Researcher: This site asks a binder to cover exposed isoleucine and methionine side chains while satisfying the charges and backbone groups beside them. The target is a putative Se/S carrier protein-like domain-containing protein from Bacillota, and the binder is a nanobody.

Target sequence: MHIHMSIILVLSSVTYALKSQELLKKNNIYASLTRSPAVKAVKGCGYGLLIPASQEMRAIQILQNAGVNIIGIIS

Starting nanobody: QGQLVESGGGLVQPGGSLRLSCADAGSISSKYPMAWYRQAPGKERELVARITSDGSTSYADFVKGRFTISRDNAKSTLYLQMNSLKPEDTAMYYCARFDLSSGGLTIYWGQGTRVTVSA

Predicted starting complex, target first:
């Protein structure tokens, strides 16, 4: 049984990941970039945004409202 | 589009147990990550537990081993076993299915089931 404080949203490119990180920052959500093996398994050129689990739903809604395509979720 | 229907909520005393169920009329929930969320009055909806398509589970820190998420693929039903309930667990509980099949994320929500923990 795992207790997790964070999740990873997988985006299709570093460009989308950087734009998403900046958008989340404007909304007081501070995401870290990651390219762990789990992110690469979703998409080889993809990038992950590591986000506190408590902010997962706000983060998803902000990104989707801005037209950002989330292609994976790792937790 | 398959409807998610939660059940099993109710009024219980502190220390009690409930088992929440989420039925997937489309019978496709085993293919997708699913999660339980909760929302107390005046608060944002927050993650409680997540189960991946391959069966891996994770939990919010406040759960502290009291809740267990599971899935019965034969019944297309997601469960949340809630033990050692506290007044702080009082909330509407929602199940969610995360559909990534169209090249992007779509989240499907149930209507919610109410859990009240009160002496």

How do they meet?

Modeller: Every structure and binding outcome here comes from computation rather than measurement. Numbering runs sequentially along each chain, without an antibody scheme. The binder's CDR3 lies against target Ile60 and the stretch from Asn69 to Ile73, while CDR2 meets the target's N-terminus. Framework residues Tyr37 and Trp109 cover target Met57, and binder Arg50 and Glu44 form salt bridges with target Glu56 and Arg58, respectively. Each trial mutates the parent, meaning the best binder so far.

Researcher: Trial 1 changes serine 58 to lysine and isoleucine 107 to leucine. The serine touches target His4, and the isoleucine touches target Met57 and Ile60. What happens?

Modeller: Predicted binding is weaker. The variant has no reliable placement on the target, so its contacts cannot explain the loss.

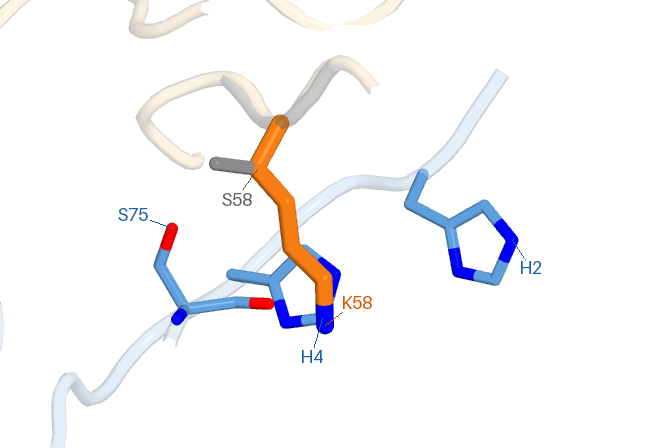
Serine 58 to lysine, overlaid on the parent's pose near target His2, His4 and Ser75, with the old side chain gray, the new one orange and target residues blue. The close-ups each come from a single predicted structure, whose polar contacts are dashed; the text goes by what most predictions agree on, which may be fewer bonds.

Researcher: Trial 2 takes arginine 50 to histidine and tyrosine 59 to leucine. Arg50 pairs with target Glu56, while Tyr59 rests on target Met1 and shares backbone hydrogen bonds with His2 and His4.

Modeller: The pair weakens predicted binding, leaving the pose uncertain. Histidine is shorter than arginine and mostly neutral, so it probably cannot maintain the salt bridge.

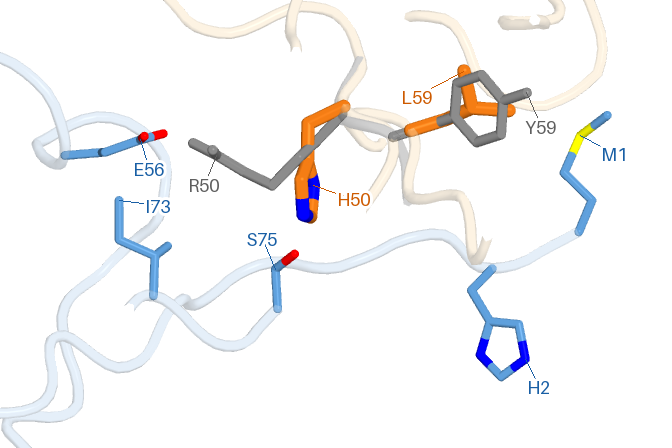
Arginine 50 to histidine and tyrosine 59 to leucine, overlaid on the parent's pose near target Met1, His2 and Glu56.

Researcher: Trial 3 combines serine 58 to leucine, beside target His4, with leucine 105 to isoleucine. Leu105 nestles against target Ile60, Ile70 and Ile73, and its backbone hydrogen-bonds to Gln64 and Ile70.

Modeller: Binding is predicted to be weaker, and no dependable complex emerges. Isoleucine branches closer to the backbone than leucine, which may spoil the fit, though either mutation could be responsible.

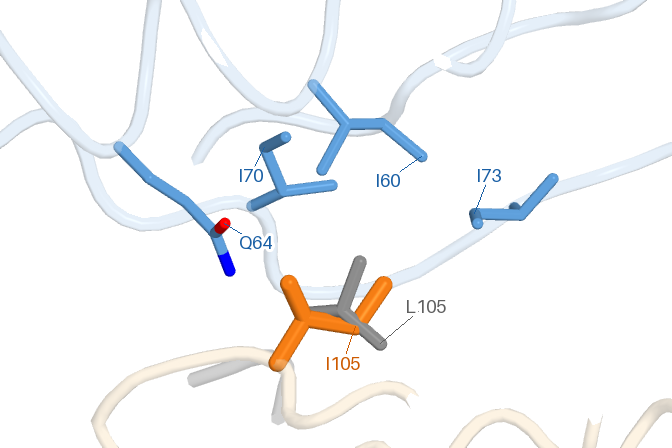
Leucine 105 to isoleucine among target Ile60, Gln64, Ile70 and Ile73.

Researcher: What about trial 4, with arginine 50 to histidine at the salt bridge and leucine 105 to valine on the target's isoleucine cluster?

Modeller: It gives weaker predicted binding and an unresolved pose. Valine may fall short of the cluster, while histidine may give up the charge pairing.

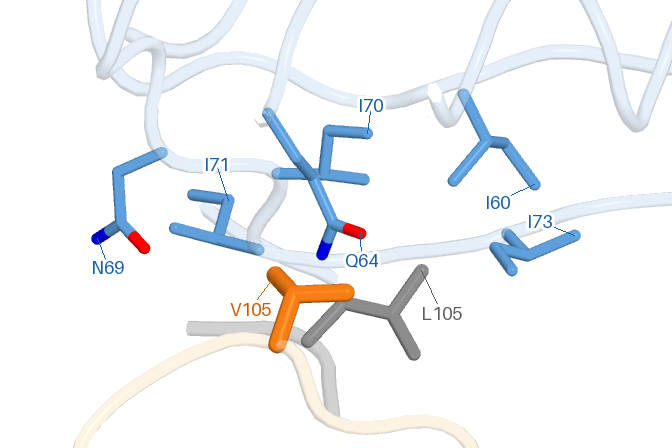
Leucine 105 to valine, overlaid on the parent's pose near target Ile60, Ile70 and Ile73.

Researcher: Trial 5 changes leucine 105 to phenylalanine at that cluster, and glycine 103 to serine where the binder's backbone bonds to target Asn69.

Modeller: Modelled binding is weaker, so the starting design remains the parent. Without a trustworthy structure, I can only suggest that the added bulk disturbs the seating of CDR3.

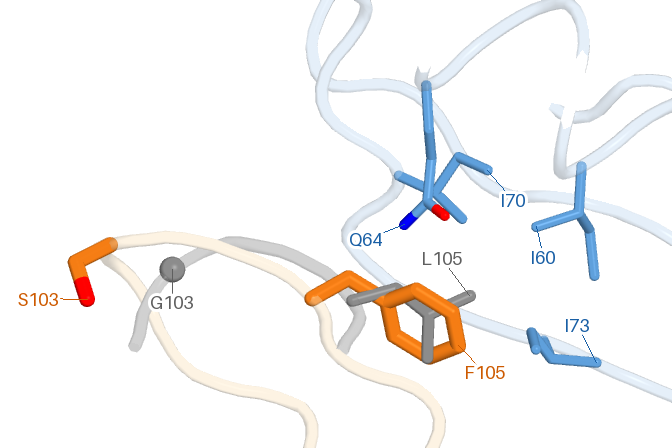
Leucine 105 to phenylalanine and glycine 103 to serine, overlaid on the parent's pose near target Ile60, Gln64 and Ile70.

Researcher: Trial 6 takes serine 58 to phenylalanine and phenylalanine 98 to tyrosine. The old residues touch target His4 and Ile73, respectively.

Modeller: Predicted binding is much stronger, and this becomes the parent. Phe58 keeps target His4 and reaches Ile7, Ala53 and Ser75, while Tyr98 stays on target Ile73. Binder Arg50 gains a hydrogen bond to target Ser75, although Tyr59 loses its backbone bond to target His4 and Asp61 leaves target Ile3. The new ring at 58 plausibly buries surface that serine cannot reach, but its effect is not separated from that of Tyr98.

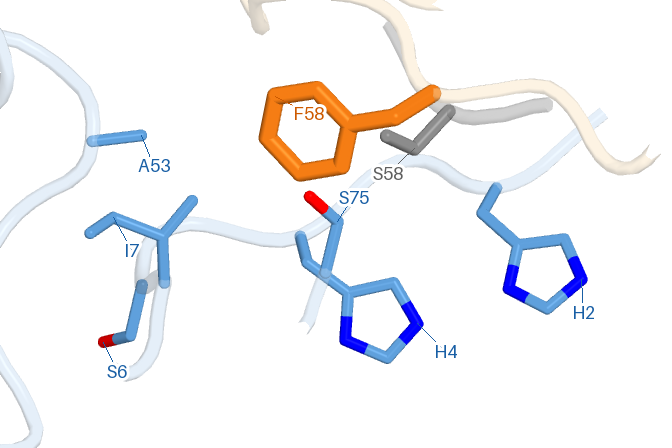
Serine 58 to phenylalanine beside target His4, Ile7, Ala53 and Ser75.

Researcher: Trial 7 changes phenylalanine 58 to threonine, glycine 104 to threonine and leucine 105 to phenylalanine. Phe58 and Leu105 occupy their hydrophobic patches, whereas Gly104 only grazes target Asn69 and Ile70.

Modeller: Together they make predicted binding far weaker, with no settled pose. Threonine probably covers less of the patch around target Ile7, and the CDR3 mutations may add strain.

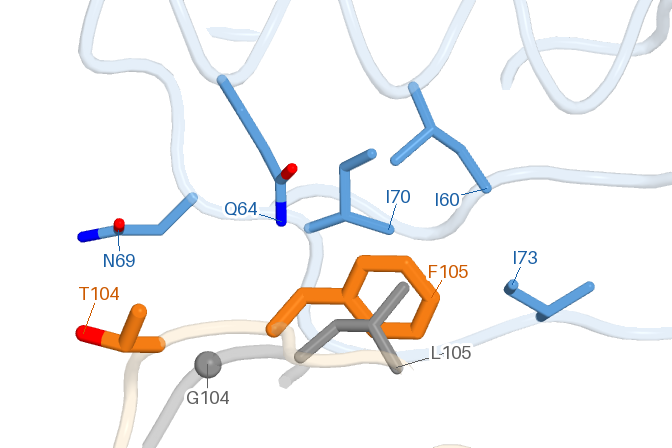
Leucine 105 to phenylalanine and glycine 104 to threonine near target Ile60, Asn69 and Ile70.

Researcher: Trial 8 pairs tyrosine 98 to valine, at the contact with target Ile73, with glycine 103 to asparagine, at the backbone bond to target Asn69.

Modeller: Much weaker binding is predicted, and the new contacts are unclear. Glycine allows backbone angles that most residues resist, so replacing it might reshape the loop. Valine may also contribute.

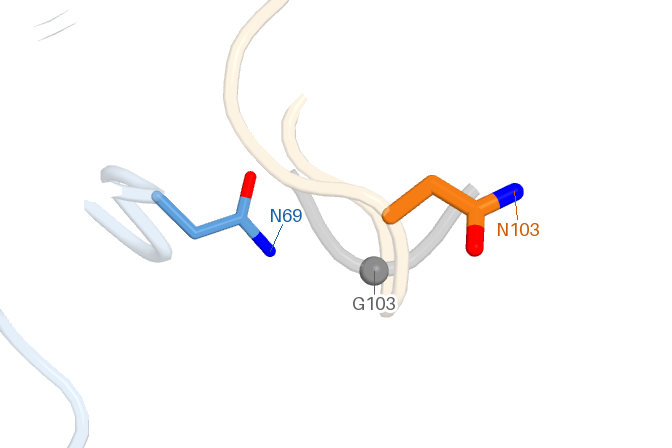
Glycine 103 to asparagine, overlaid on the parent's pose beside target Asn69.

Researcher: Trial 9 makes threonine 57 to isoleucine and phenylalanine 58 to lysine. Thr57 has no consistent partner, while Phe58 covers target His4, Ile7, Ala53 and Ser75.

Modeller: Computed binding is far weaker. The variant cannot be placed reliably, but burying a charge against target Ile7 and Ala53 would probably be costly.

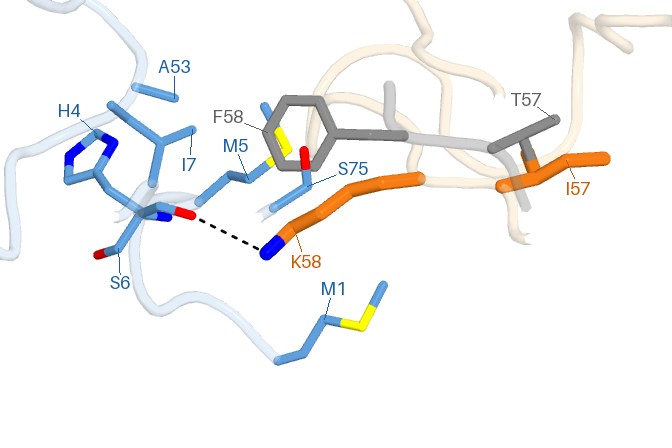
Phenylalanine 58 to lysine and threonine 57 to isoleucine near target His4, Ile7 and Ala53.

Researcher: Trial 10 has arginine 50 to methionine and glycine 103 to serine. Arg50 bonds to target Glu56 and Ser75, and Gly103 to target Asn69.

Modeller: Predicted binding weakens sharply, and the pose is doubtful. Methionine is long but cannot form a salt bridge, a likely cost alongside any lost flexibility in CDR3.

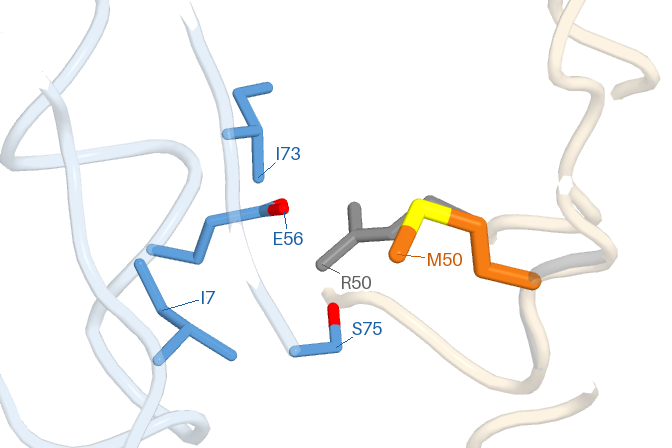
Arginine 50 to methionine, overlaid on the parent's pose near target Glu56 and Ser75.

Researcher: Trial 11 changes leucine 100 to asparagine and leucine 105 to lysine. Leu100 lies over target Ile71 and Gly72, and Leu105 on the neighbouring isoleucine cluster.

Modeller: The result is much weaker predicted binding, without a credible pose. Polar side chains would presumably shed water here and receive little in return from the hydrocarbon surface.

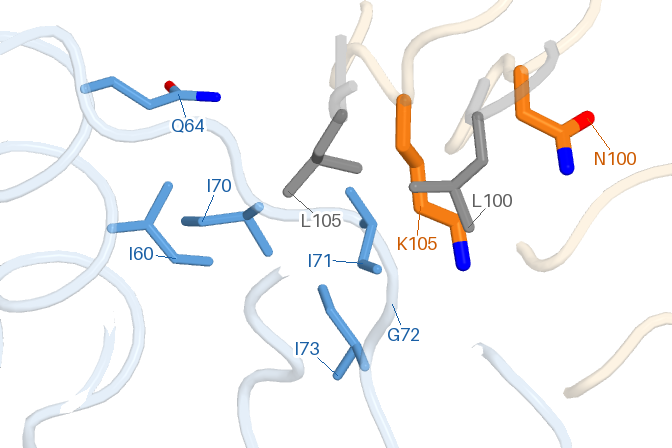
Leucine 105 to lysine and leucine 100 to asparagine, overlaid on the parent's pose near target Ile60, Ile70, Ile71 and Ile73.

Researcher: Trial 12 combines leucine 105 to isoleucine, in the cluster, with isoleucine 107 to arginine. In this parent, Ile107 just brushes target Met57 and Ile60.

Modeller: Expected binding is far weaker, and the arrangement is unresolved. Altered branching at 105 and a charge beside nonpolar target residues are both plausible causes.

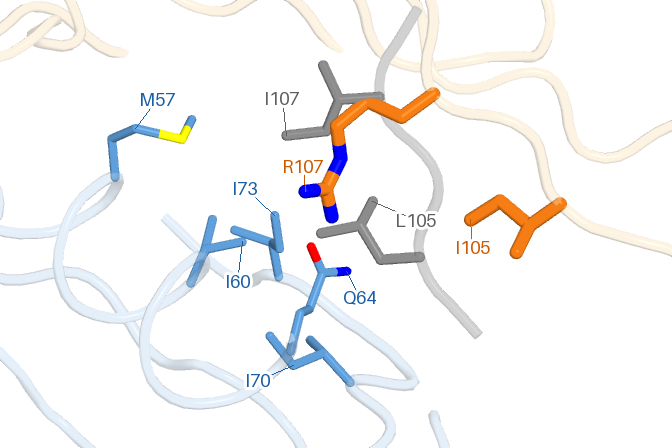
Leucine 105 to isoleucine and isoleucine 107 to arginine near target Met57, Ile60 and Ile70.

Researcher: Trial 13 takes phenylalanine 58 to histidine, on the patch around target Ile7, and glycine 104 to glutamine, at the fringe of target Asn69 and Ile70.

Modeller: Binding comes out much weaker in the prediction, with no clear pose. Histidine's smaller, more polar ring may suit the patch poorly, or the loop may need its glycine.

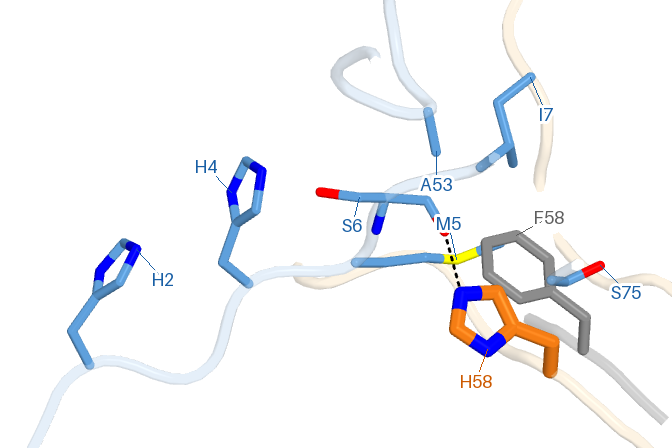
Phenylalanine 58 to histidine beside target His4, Ile7, Ala53 and Ser75.

Researcher: Trial 14 changes methionine 34 to threonine, threonine 57 to lysine and leucine 100 to phenylalanine. Only Leu100 has steady target contacts, with Ile71 and Gly72.

Modeller: Predicted binding is stronger, and all three mutations pass into the new parent. Phe100 spans target Ile70, Ile71, Gly72 and Ile73, while binder Leu105 gives up its contact with Ile73. Thr34 and Lys57 find no lasting partner. A flat ring may fit well over the space left by the target's glycine, although indirect effects from the other mutations remain possible.

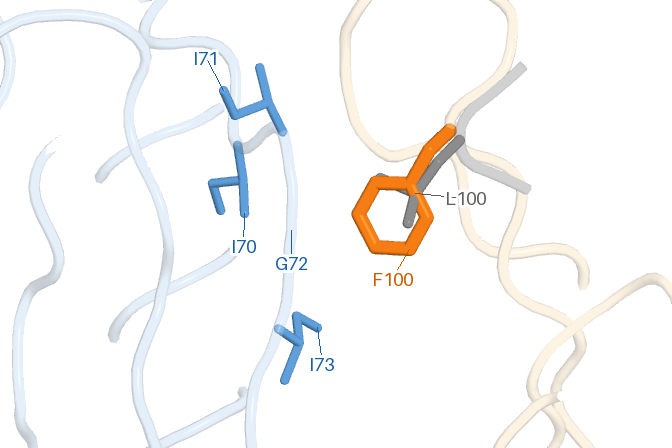
Leucine 100 to phenylalanine over target Ile70, Ile71, Gly72 and Ile73.

Researcher: Trial 15 pairs tyrosine 59 to glycine with tyrosine 98 to phenylalanine. Tyr59 now only skims target Met5, and Tyr98 rests on target Ile73.

Modeller: This pair has weaker predicted binding. Yet Gly59 forms backbone hydrogen bonds with target His2 and His4, and Phe98 keeps target Ile73. Binder Lys57 also picks up target Met1 and His2, and Ile107 settles against target Met57. These contacts do not explain the loss, though glycine might loosen the binder's own strand.

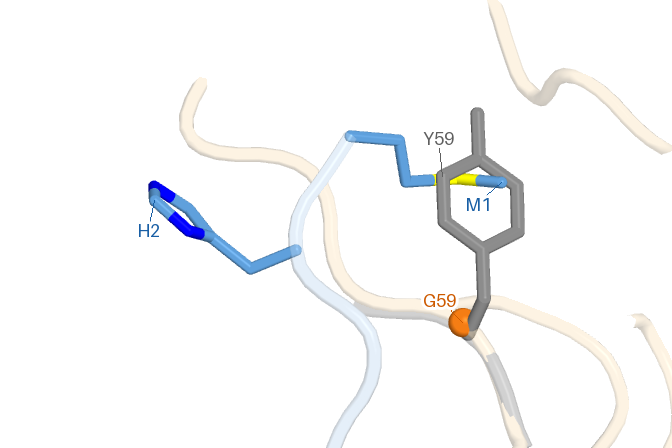
Tyrosine 59 to glycine near target Met1 and His2.

Researcher: Trial 16 changes threonine 52 to serine and leucine 105 to phenylalanine. Thr52 has no regular contact, while Leu105 touches target Ile60 and Ile70 and bonds through its backbone to Gln64 and Ile70.

Modeller: Modelled binding is weaker than the parent's. Phe105 contacts target Ile60, Gln64, Ile70 and Ile73, but its backbone now bonds to Gln64 and Asn69, losing the pairing with Ile70. The larger ring may gain packing at the price of displacing the backbone.

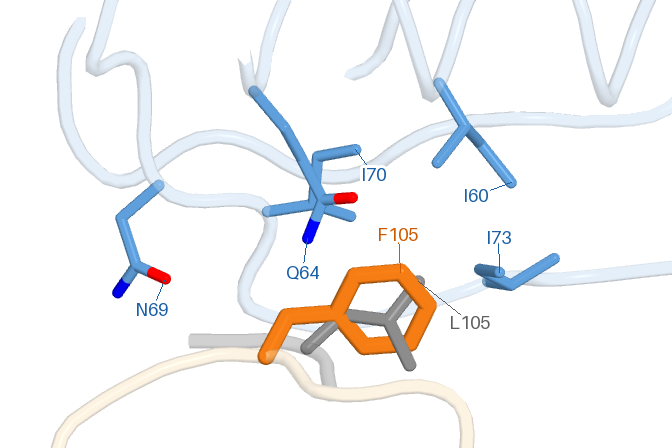
Leucine 105 to phenylalanine among target Ile60, Gln64, Asn69, Ile70 and Ile73.

Researcher: Trial 17 returns lysine 57 to threonine and changes tyrosine 98 to leucine. Lys57 has no stable partner, and Tyr98 lies against target Ile73.

Modeller: Stronger binding is predicted, making this the parent. Thr57 also lacks a steady contact, and Leu98 scarcely reaches target Ile73, so the contacts offer no clear reason. A smaller side chain might let CDR3 settle more comfortably, or removing the lysine might help.

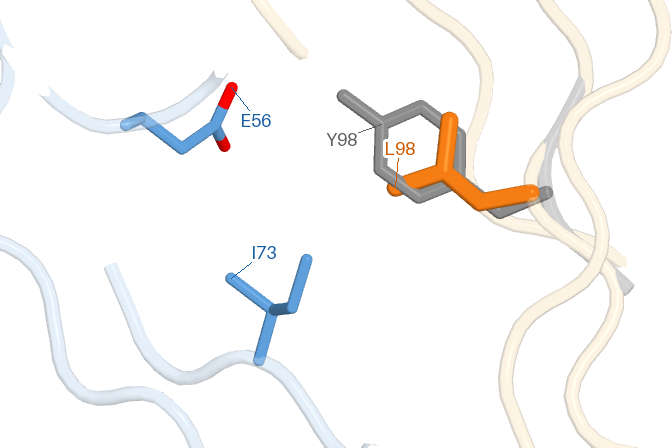
Tyrosine 98 to leucine near target Glu56 and Ile73.

Researcher: Trial 18 takes glycine 103 to proline and leucine 105 to histidine. Gly103 now lightly touches target Asn69 and Ile71, while Leu105 still sits on target Ile60 and Ile70.

Modeller: Predicted binding becomes far weaker, with no dependable placement. Proline could force a different turn, and histidine would bring polar atoms into a greasy site.

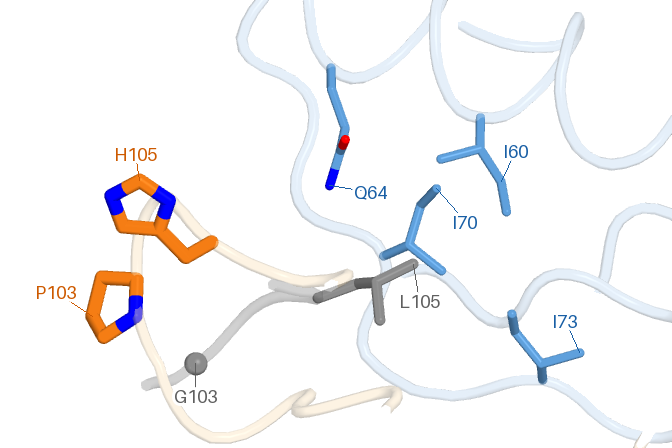
Leucine 105 to histidine and glycine 103 to proline, overlaid on the parent's pose near target Ile60, Gln64 and Ile70.

Researcher: Trial 19 combines phenylalanine 100 to proline with leucine 105 to isoleucine. Phe100 covers target Ile70 through Ile73, and Leu105 meets target Ile60 and Ile70.

Modeller: These give much weaker computed binding and an uncertain complex. Proline removes the ring's broad face and constrains the backbone, which probably compounds any poor fit at 105.

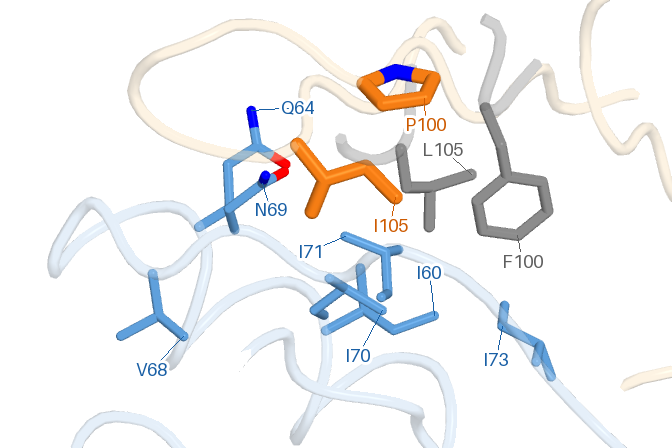
Leucine 105 to isoleucine and phenylalanine 100 to proline near target Ile60, Ile70, Ile71 and Ile73.

Researcher: Which design ranks highest overall?

Modeller: The variant from trial 17, whose predicted binding is much stronger than the starting design's. It carries methionine 34 to threonine, serine 58 to phenylalanine, phenylalanine 98 to leucine and leucine 100 to phenylalanine.

Final sequence: QGQLVESGGGLVQPGGSLRLSCADAGSISSKYPTAWYRQAPGKERELVARITSDGSTFYADFVKGRFTISRDNAKSTLYLQMNSLKPEDTAMYYCARLDFSSGGLTIYWGQGTRVTVSA

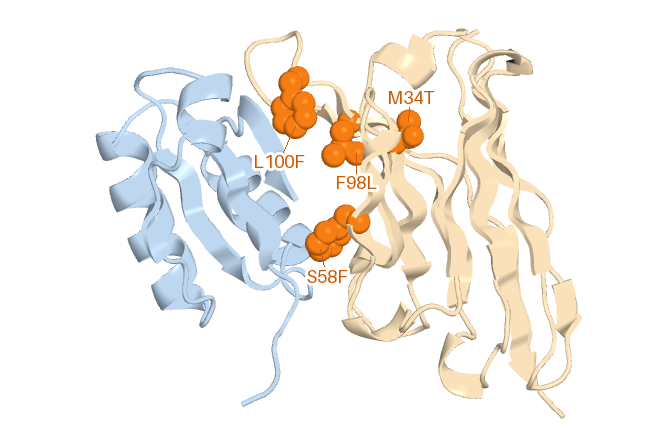
The whole final complex, with the target pale blue, the binder pale orange and side chains that differ from the start as orange spheres.

Researcher: What does this target want from a binder?

Modeller: The predictions favor closely fitted hydrophobic side chains at three binder positions: phenylalanine at 58 against target Met5, Ile7, Ala53 and Ser75; phenylalanine at 100 across target Ile70 through Ile73; and leucine at 105 against target Ile60 and Ile70, with its backbone bonded to Gln64 and Ile70.

Around these, the favored design keeps complementary polar groups. Binder Arg50 and Tyr37 engage target Glu56, binder Glu44 pairs with target Arg58, and binder Asp61 bonds to the backbone of target Met5. Binder Tyr37, Ile107 and Trp109 cover target Met57, while position 98 need not be aromatic.

The predictions disfavor polar or charged residues on the hydrophobic patches, loss of Arg50, and replacement of the binder's glycines at 103 and 104. Every variant lacking Leu105 is predicted to bind more weakly, even with isoleucine there. Because the mutations always come in groups, these preferences are inferred from patterns across trials.